Target, a PTS EIIA type-2 domain-containing protein from Carnobacteriaceae: MFSEELIYLNESYHSQNDLFNRISKDLFEKGYVHDSYQEALKQREIKYPTGLQTEVCGIAIPHTEAMHIKKQAIAVVKLDETILFKEMVGDADVSIKLLFFLLVKEKESQVQVLSNLMSLFSNNQFINDLLQSESKIQILETINNEIKE

Starting design, an 86-residue minibinder: VRRRSRRRRRRRLLRLYKVVFKYLGIDPEDDEEEIERFASLIRSEENSMLAELFSELEEAADNEEVDEEYAKRALRRFLRRLRRRQ

The site combines nonpolar target residues, including Leu52, Met88, Val89, Val111, Leu114 and Met118, with charged ones such as Arg44, Glu87, Lys107 and Glu108. All structures and binding effects here are computed, not measured, and may be mistaken. Each variant is made from the best design so far, the incumbent, and compared with it.

## Variant 1: K22E, Y23I, R85G

In the binder's first helix, Lys22 and Tyr23 lie against target Tyr48, and Tyr23 also reaches Met88 and Val89. Binder Arg85, near the C-terminus, touches target Ser122 and Asn124. The variant's predicted interface is better than the starting design's, making it the incumbent.

Glu22 keeps a backbone hydrogen bond to target Arg44, Ile23 still covers Tyr48, and Gly85 makes only glancing contact. These contacts do not explain the gain, and no single replacement can be credited.

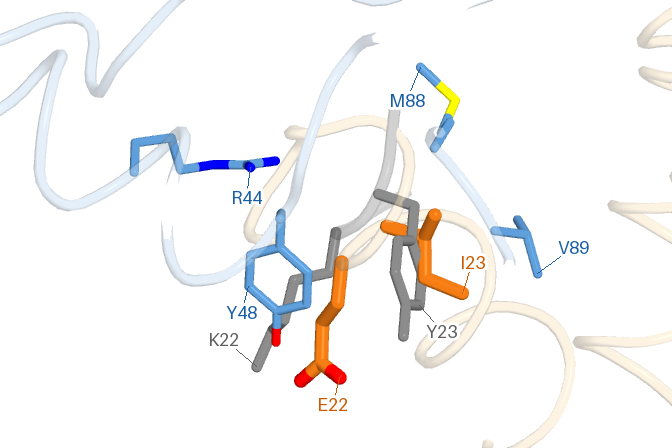
Y23I and K22E near target Arg44, Tyr48, Met88 and Val89, with old side chains gray, new ones orange and target residues blue. Dashes in these pictures mark polar contacts in a single prediction; the text goes by what most predictions agree on, which may be fewer bonds.

## Variant 2: R37A, L41A, E45Q

Binder Arg37 and Leu41, in helix 2, touch target Glu108, the arginine through a salt bridge. Binder Glu45 hydrogen-bonds to target Gln112 and Ser115. The replacements are predicted to leave potency about the same, and the incumbent stays.

Neither alanine holds a steady contact, while Gln45 keeps the bond to Ser115. The lost interactions appear dispensable.

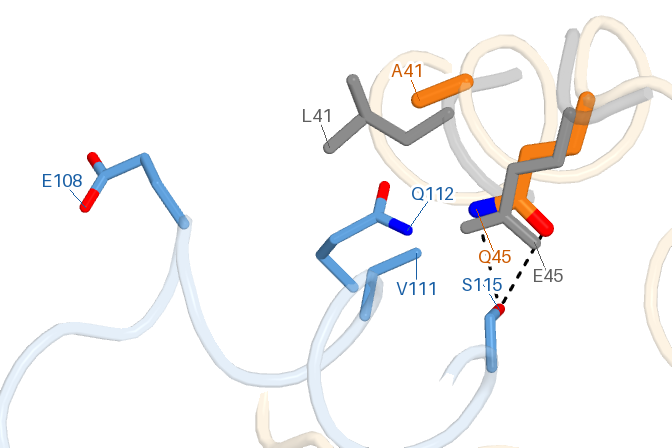
E45Q and L41A with target Glu108, Val111, Gln112 and Ser115.

## Variant 3: R37L

Here only binder Arg37, the partner of target Glu108, is replaced. The prediction shows essentially no change from the incumbent, which remains.

Leu37 scarcely reaches Glu108. The salt bridge again seems to add little, perhaps because water solvates the separated charges nearly as well.

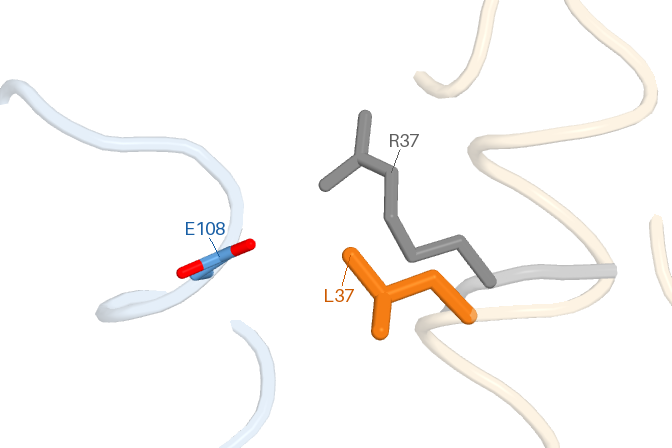
R37L beside target Glu108.

## Variant 4: E22S, L24F, G25E

At the end of binder helix 1, Glu22, Leu24 and Gly25 make backbone hydrogen bonds to target Arg44, His63 and Gln110, respectively. The variant is predicted to bind far more loosely and is discarded.

Phe24 gains packing on target Met88 and Leu114, and Glu25 forms a salt bridge with Arg44. However, Ser22 loses its bond, and binder Leu79 leaves target Met118. The added bulk may disturb the fit despite making new contacts.

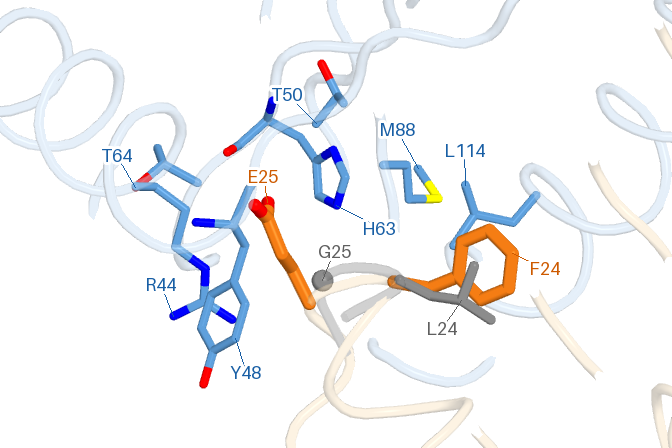
L24F and G25E with target Arg44, His63, Met88 and Leu114.

## Variant 5: R76L

Arg76, in binder helix 4, rests on target Val89. The modelled interface is better than the incumbent's, and R76L is carried forward.

Leu76 covers both Val89 and Gly90 of this target loop, and binder Leu50 gains contact with target Leu114. A compact hydrocarbon side chain probably suits the valine better than a long, charged one that is costly to shield from water.

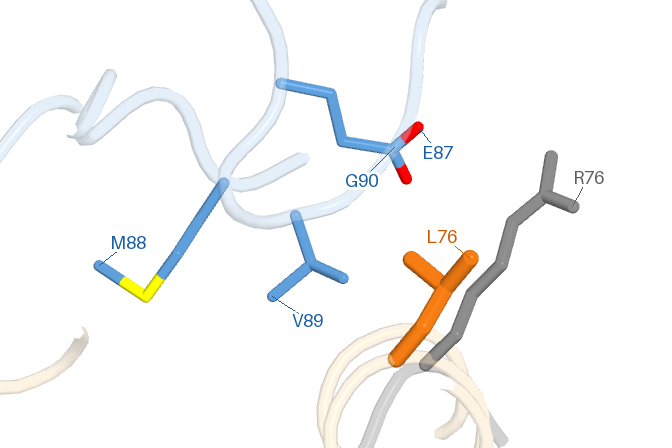
R76L against target Glu87, Met88, Val89 and Gly90.

## Variant 6: L50A, L76H, Q86M

Binder Leu50, in helix 3, lies on target Leu114 and Ser115, and Leu76 on Val89 and Gly90. The binder's terminal Gln86 makes backbone bonds with target Ser122 and Asn124. Together the replacements sharply lower predicted potency and are not kept.

Ala50 no longer reaches Leu114, His76 gives up Gly90 while bonding to target Glu87, and Met86 loses Asn124. Reduced nonpolar packing at the two leucine positions is a plausible cause.

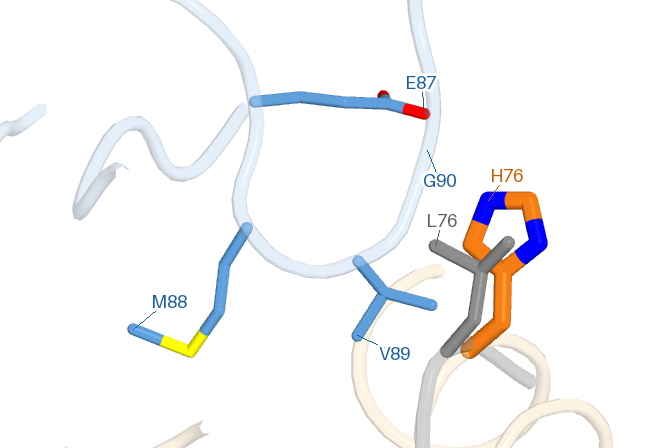
L76H with target Glu87, Met88, Val89 and Gly90.

## Variant 7: I26V, E34D, K72M

Ile26, in the binder's first loop, contacts target Gln110, Val111 and Leu114. Binder Glu34 pairs with target Lys107, and Lys72 grazes Val89. The computed result is a large regression, so the incumbent stands.

Val26 retains only Val111, Asp34 loses the salt bridge, and Met72 adds no firm contact. Both shortened side chains seem to fall short of their partners, though their effects cannot be separated.

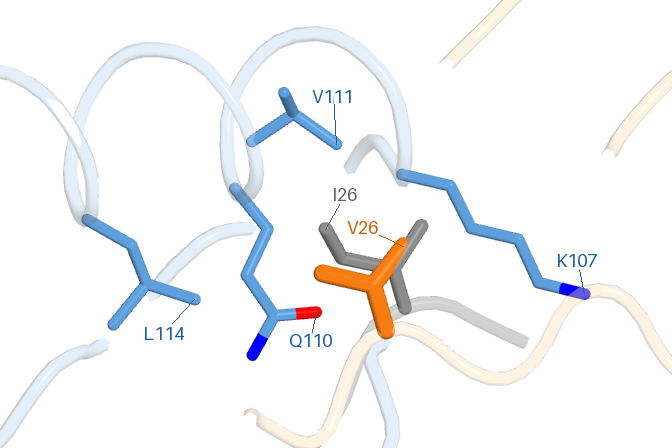
I26V facing target Lys107, Gln110, Val111 and Leu114.

## Variant 8: R83A

Arg83, late in binder helix 4, lies along target Gln53 and forms a salt bridge with Glu87. R83A likely makes a much looser binder and is dropped.

Ala83 has only a backbone bond to target Glu55, and neighboring Leu82 loses target Thr54. This lone replacement suggests that the arginine's reach, its charge or both help secure the helix.

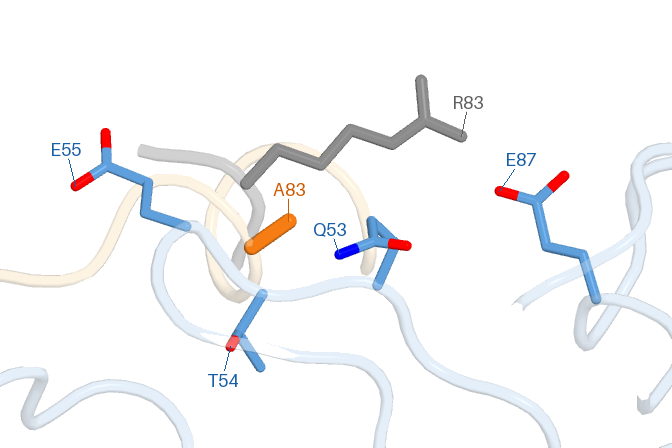
R83A with target Gln53, Thr54, Glu55 and Glu87.

## Variant 9: Y70S

Tyr70, in binder helix 4, has no steady contact with the target. The predicted interface for Y70S is worse than that of the incumbent, which is retained.

Ser70 makes no steady contact either, and the scattered changes elsewhere offer no clear explanation. The tyrosine may support the binder's own fold.

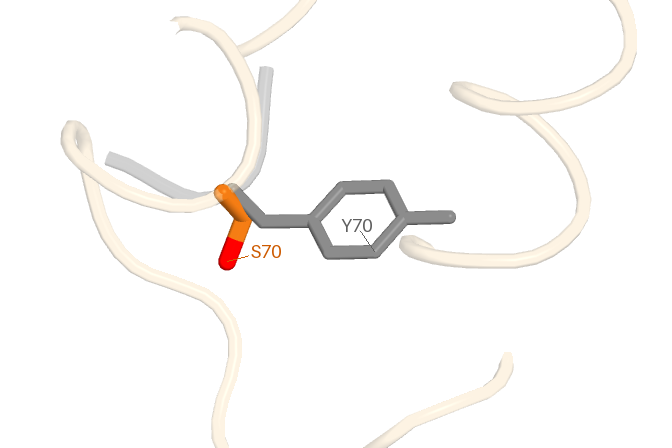
Y70S, with no target residue near enough to draw.

## Variant 10: F38H, K72E, L79K

Binder Phe38 lies across target Lys107, Glu108 and Val111, and Lys72 brushes Val89. Binder Leu79 sits among target Leu52, Met88 and Met118. The replacements render the binder far less potent in the prediction and are rejected.

His38 keeps only Lys107, and Glu72 remains marginal. Lys79 gains a salt bridge to target Glu87 and hydrogen bonds to the adjoining backbone, but loses Met118. Putting a charge in this nonpolar patch may cost more than those bonds repay.

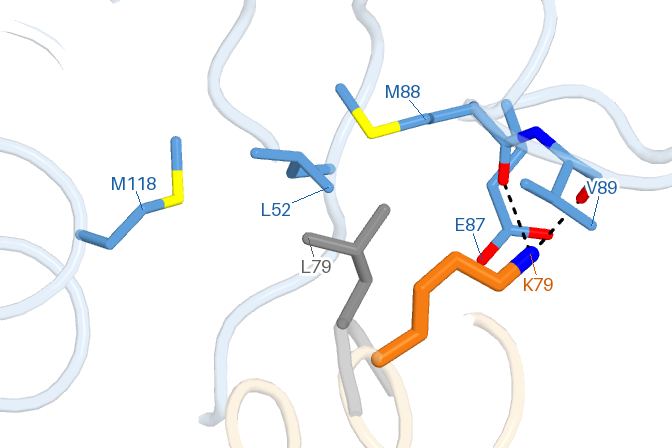
L79K among target Leu52, Glu87, Met88, Val89 and Met118.

## Variant 11: I26Y, R80H, L82N

Binder Ile26 touches target Gln110, Val111 and Leu114, while Arg80 pairs with Glu87. Binder Leu82 nestles against target Leu52, Thr54, Phe121 and Ser122. The model indicates a steep decline from the incumbent, which stays.

The binder shifts on the target. Tyr26 leaves Val111 and Leu114, His80 makes only a hydrogen bond to Glu87, and Asn82 turns to target Glu55. Losing two hydrophobic footholds could account for the movement.

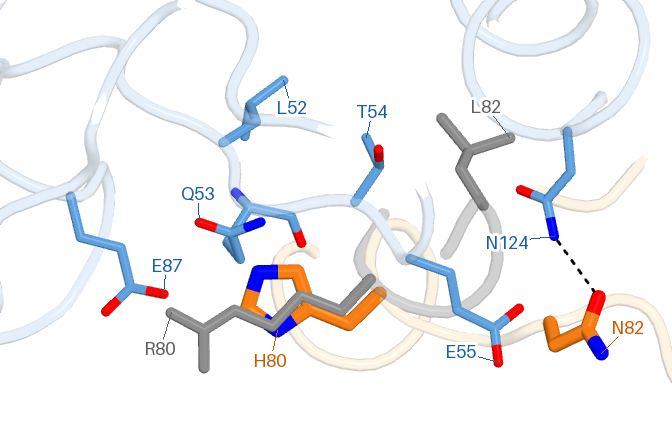
L82N and R80H near target Leu52, Thr54, Glu55 and Glu87, with the old binder laid onto the new pose.

## Variant 12: E22N, E34R, E45R

Binder Glu22 bonds through its backbone to target Arg44, Glu34 pairs with Lys107, and Glu45 bonds to Ser115. The variant is expected to bind neither more tightly nor more loosely, leaving the incumbent in place.

Asn22 preserves the backbone bond, and Arg45 reaches target Asn116. Arg34 hardly touches Lys107, but binder Asp27 takes up a salt bridge there, which may compensate.

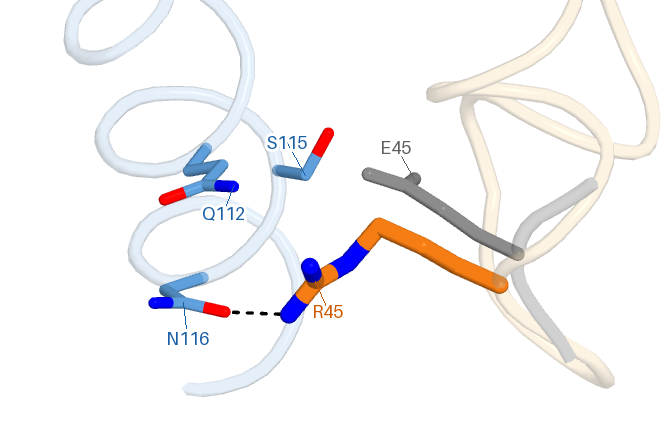
E45R with target Gln112, Ser115 and Asn116.

## Variant 13: Q86E

The backbone of binder Gln86 bonds with target Ser122 and Asn124. The predicted interface for Q86E roughly equals the incumbent's, and the replacement is not adopted.

Glu86 only skims Ser122. Chain ends are often mobile, so the lost bonds may have contributed little.

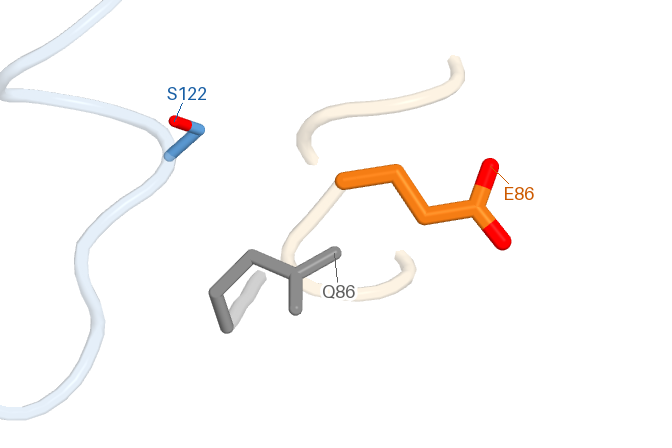
Q86E beside target Ser122, with the old binder laid onto the new pose.

## Variant 14: E45R

Binder Glu45, in the loop after helix 2, hydrogen-bonds to target Ser115. E45R alone leaves predicted potency about level, and the incumbent continues.

Arg45 leans on Ser115 and bonds to target Asn116. These neutral polar partners apparently accept an acid, an amide or a base.

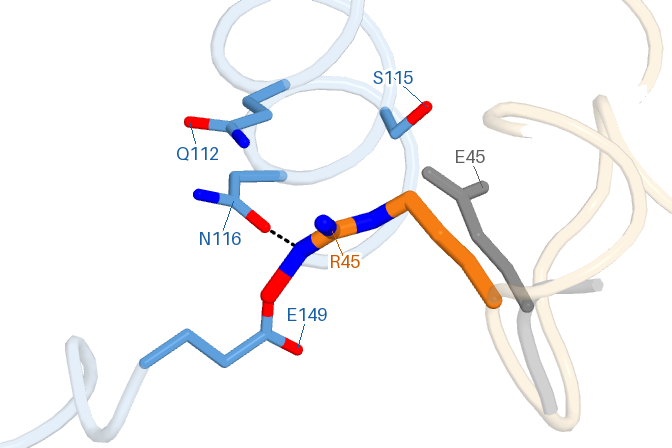
E45R near target Gln112, Ser115, Asn116 and Glu149.

## Variant 15: I26A, F38D, L76W

Binder Ile26 and Phe38 share target Val111, among other partners, and Leu76 covers Val89 and Gly90. The variant is a predicted step down from the incumbent and is set aside.

Ala26 moves to target Arg44, Thr64 and Glu65, Asp38 has no lasting contact, and Trp76 keeps only Val89. Weakened hydrophobic packing probably contributes, although binder Phe21 now reaches Val111.

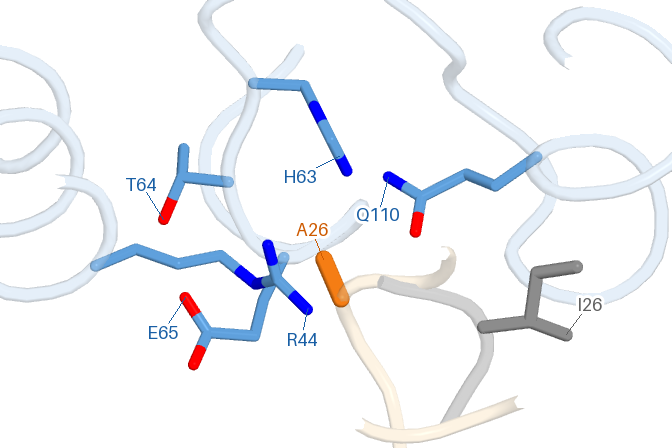
I26A near target Arg44, Thr64, Glu65 and Gln110, with the old binder laid onto the new pose.

## Variant 16: F38R

The ring of binder Phe38 rests on target Lys107, Glu108 and Val111. F38R likely makes the binder neither tighter nor looser, so the incumbent holds.

Arg38 hydrogen-bonds to target Gln110 and the Lys107 backbone, perhaps offsetting the lost packing. An aromatic ring seems unnecessary here, which cautions against blaming its loss alone for variants 10 and 15.

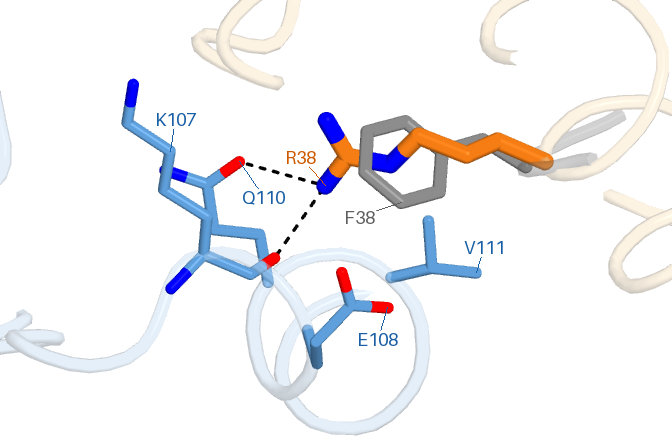
F38R with target Lys107, Glu108, Gln110 and Val111.

## Variant 17: M49P

Met49, in binder helix 3, has no stable target contact. The computed interface for M49P is far worse than the incumbent's, and methionine stays.

Pro49 touches target Ser119, but adjacent Leu50 loses target Leu114. Proline restricts the backbone and lacks an amide hydrogen, so it may distort the helix that positions Leu50.

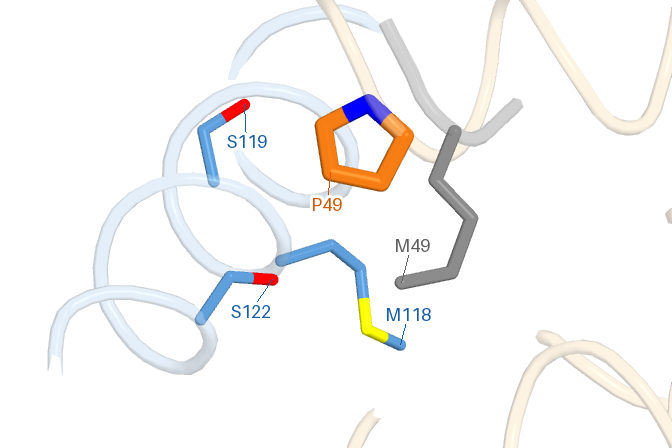
M49P near target Met118, Ser119 and Ser122.

## Variant 18: I26V, D27E, R83A

Binder Ile26 contacts target Gln110, Val111 and Leu114, and the Asp27 backbone bonds to Lys107. Binder Arg83 engages target Gln53 and Glu87. The replacements greatly reduce predicted potency and are not retained.

Val26 again misses Leu114, Glu27 sits near the like charge of target Glu65, and Ala83 cannot pair with Glu87. R83A was very costly alone, so the other two need not be responsible.

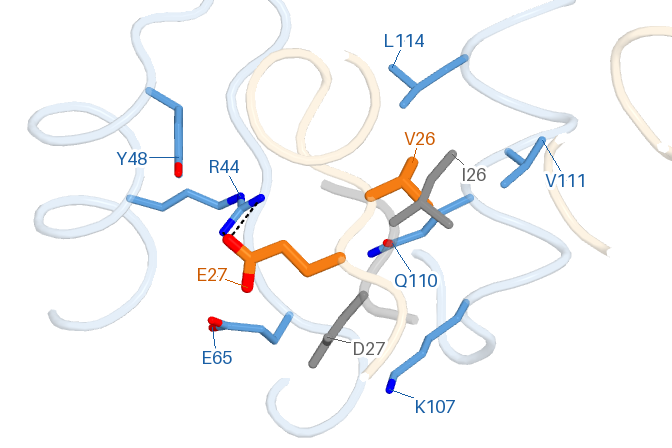
I26V and D27E near target Glu65, Lys107, Val111 and Leu114.

## What the target favors

The best design is variant 5, carrying K22E, Y23I, R76L and R85G. Its interface is confidently modelled and predicted to improve on the start.

Final sequence: VRRRSRRRRRRRLLRLYKVVFEILGIDPEDDEEEIERFASLIRSEENSMLAELFSELEEAADNEEVDEEYAKRALLRFLRRLRRGQ

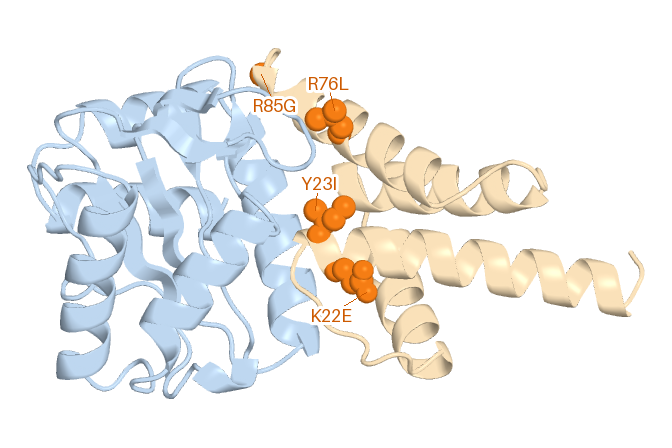
The final complex, with the target pale blue, the binder pale orange and side chains differing from the start as orange spheres.

The predictions favor a binder whose fourth helix lays aliphatic side chains on the target's nonpolar surface. Single replacements support leucine at binder position 76, against target Val89 and Gly90, and arginine at 83, reaching target Gln53 and Glu87. Evidence from combined replacements also favors binder Leu79 on target Leu52, Met88 and Met118, Leu82 by target Phe121, and Ile26 and Leu50 on target Leu114. Binder Ile23, part of the first gain, lies on target Tyr48, Met88 and Val89 in the final model.

Binder positions 37, 45 and 86 appear tolerant, and 38 accepts arginine as well as phenylalanine. The predictions argue against shrinking the aliphatic anchors or making them polar, and tentatively against adding bulk at binder positions 24 and 25. They also disfavor proline at 49 and serine at 70, although neither original residue steadily touches the target.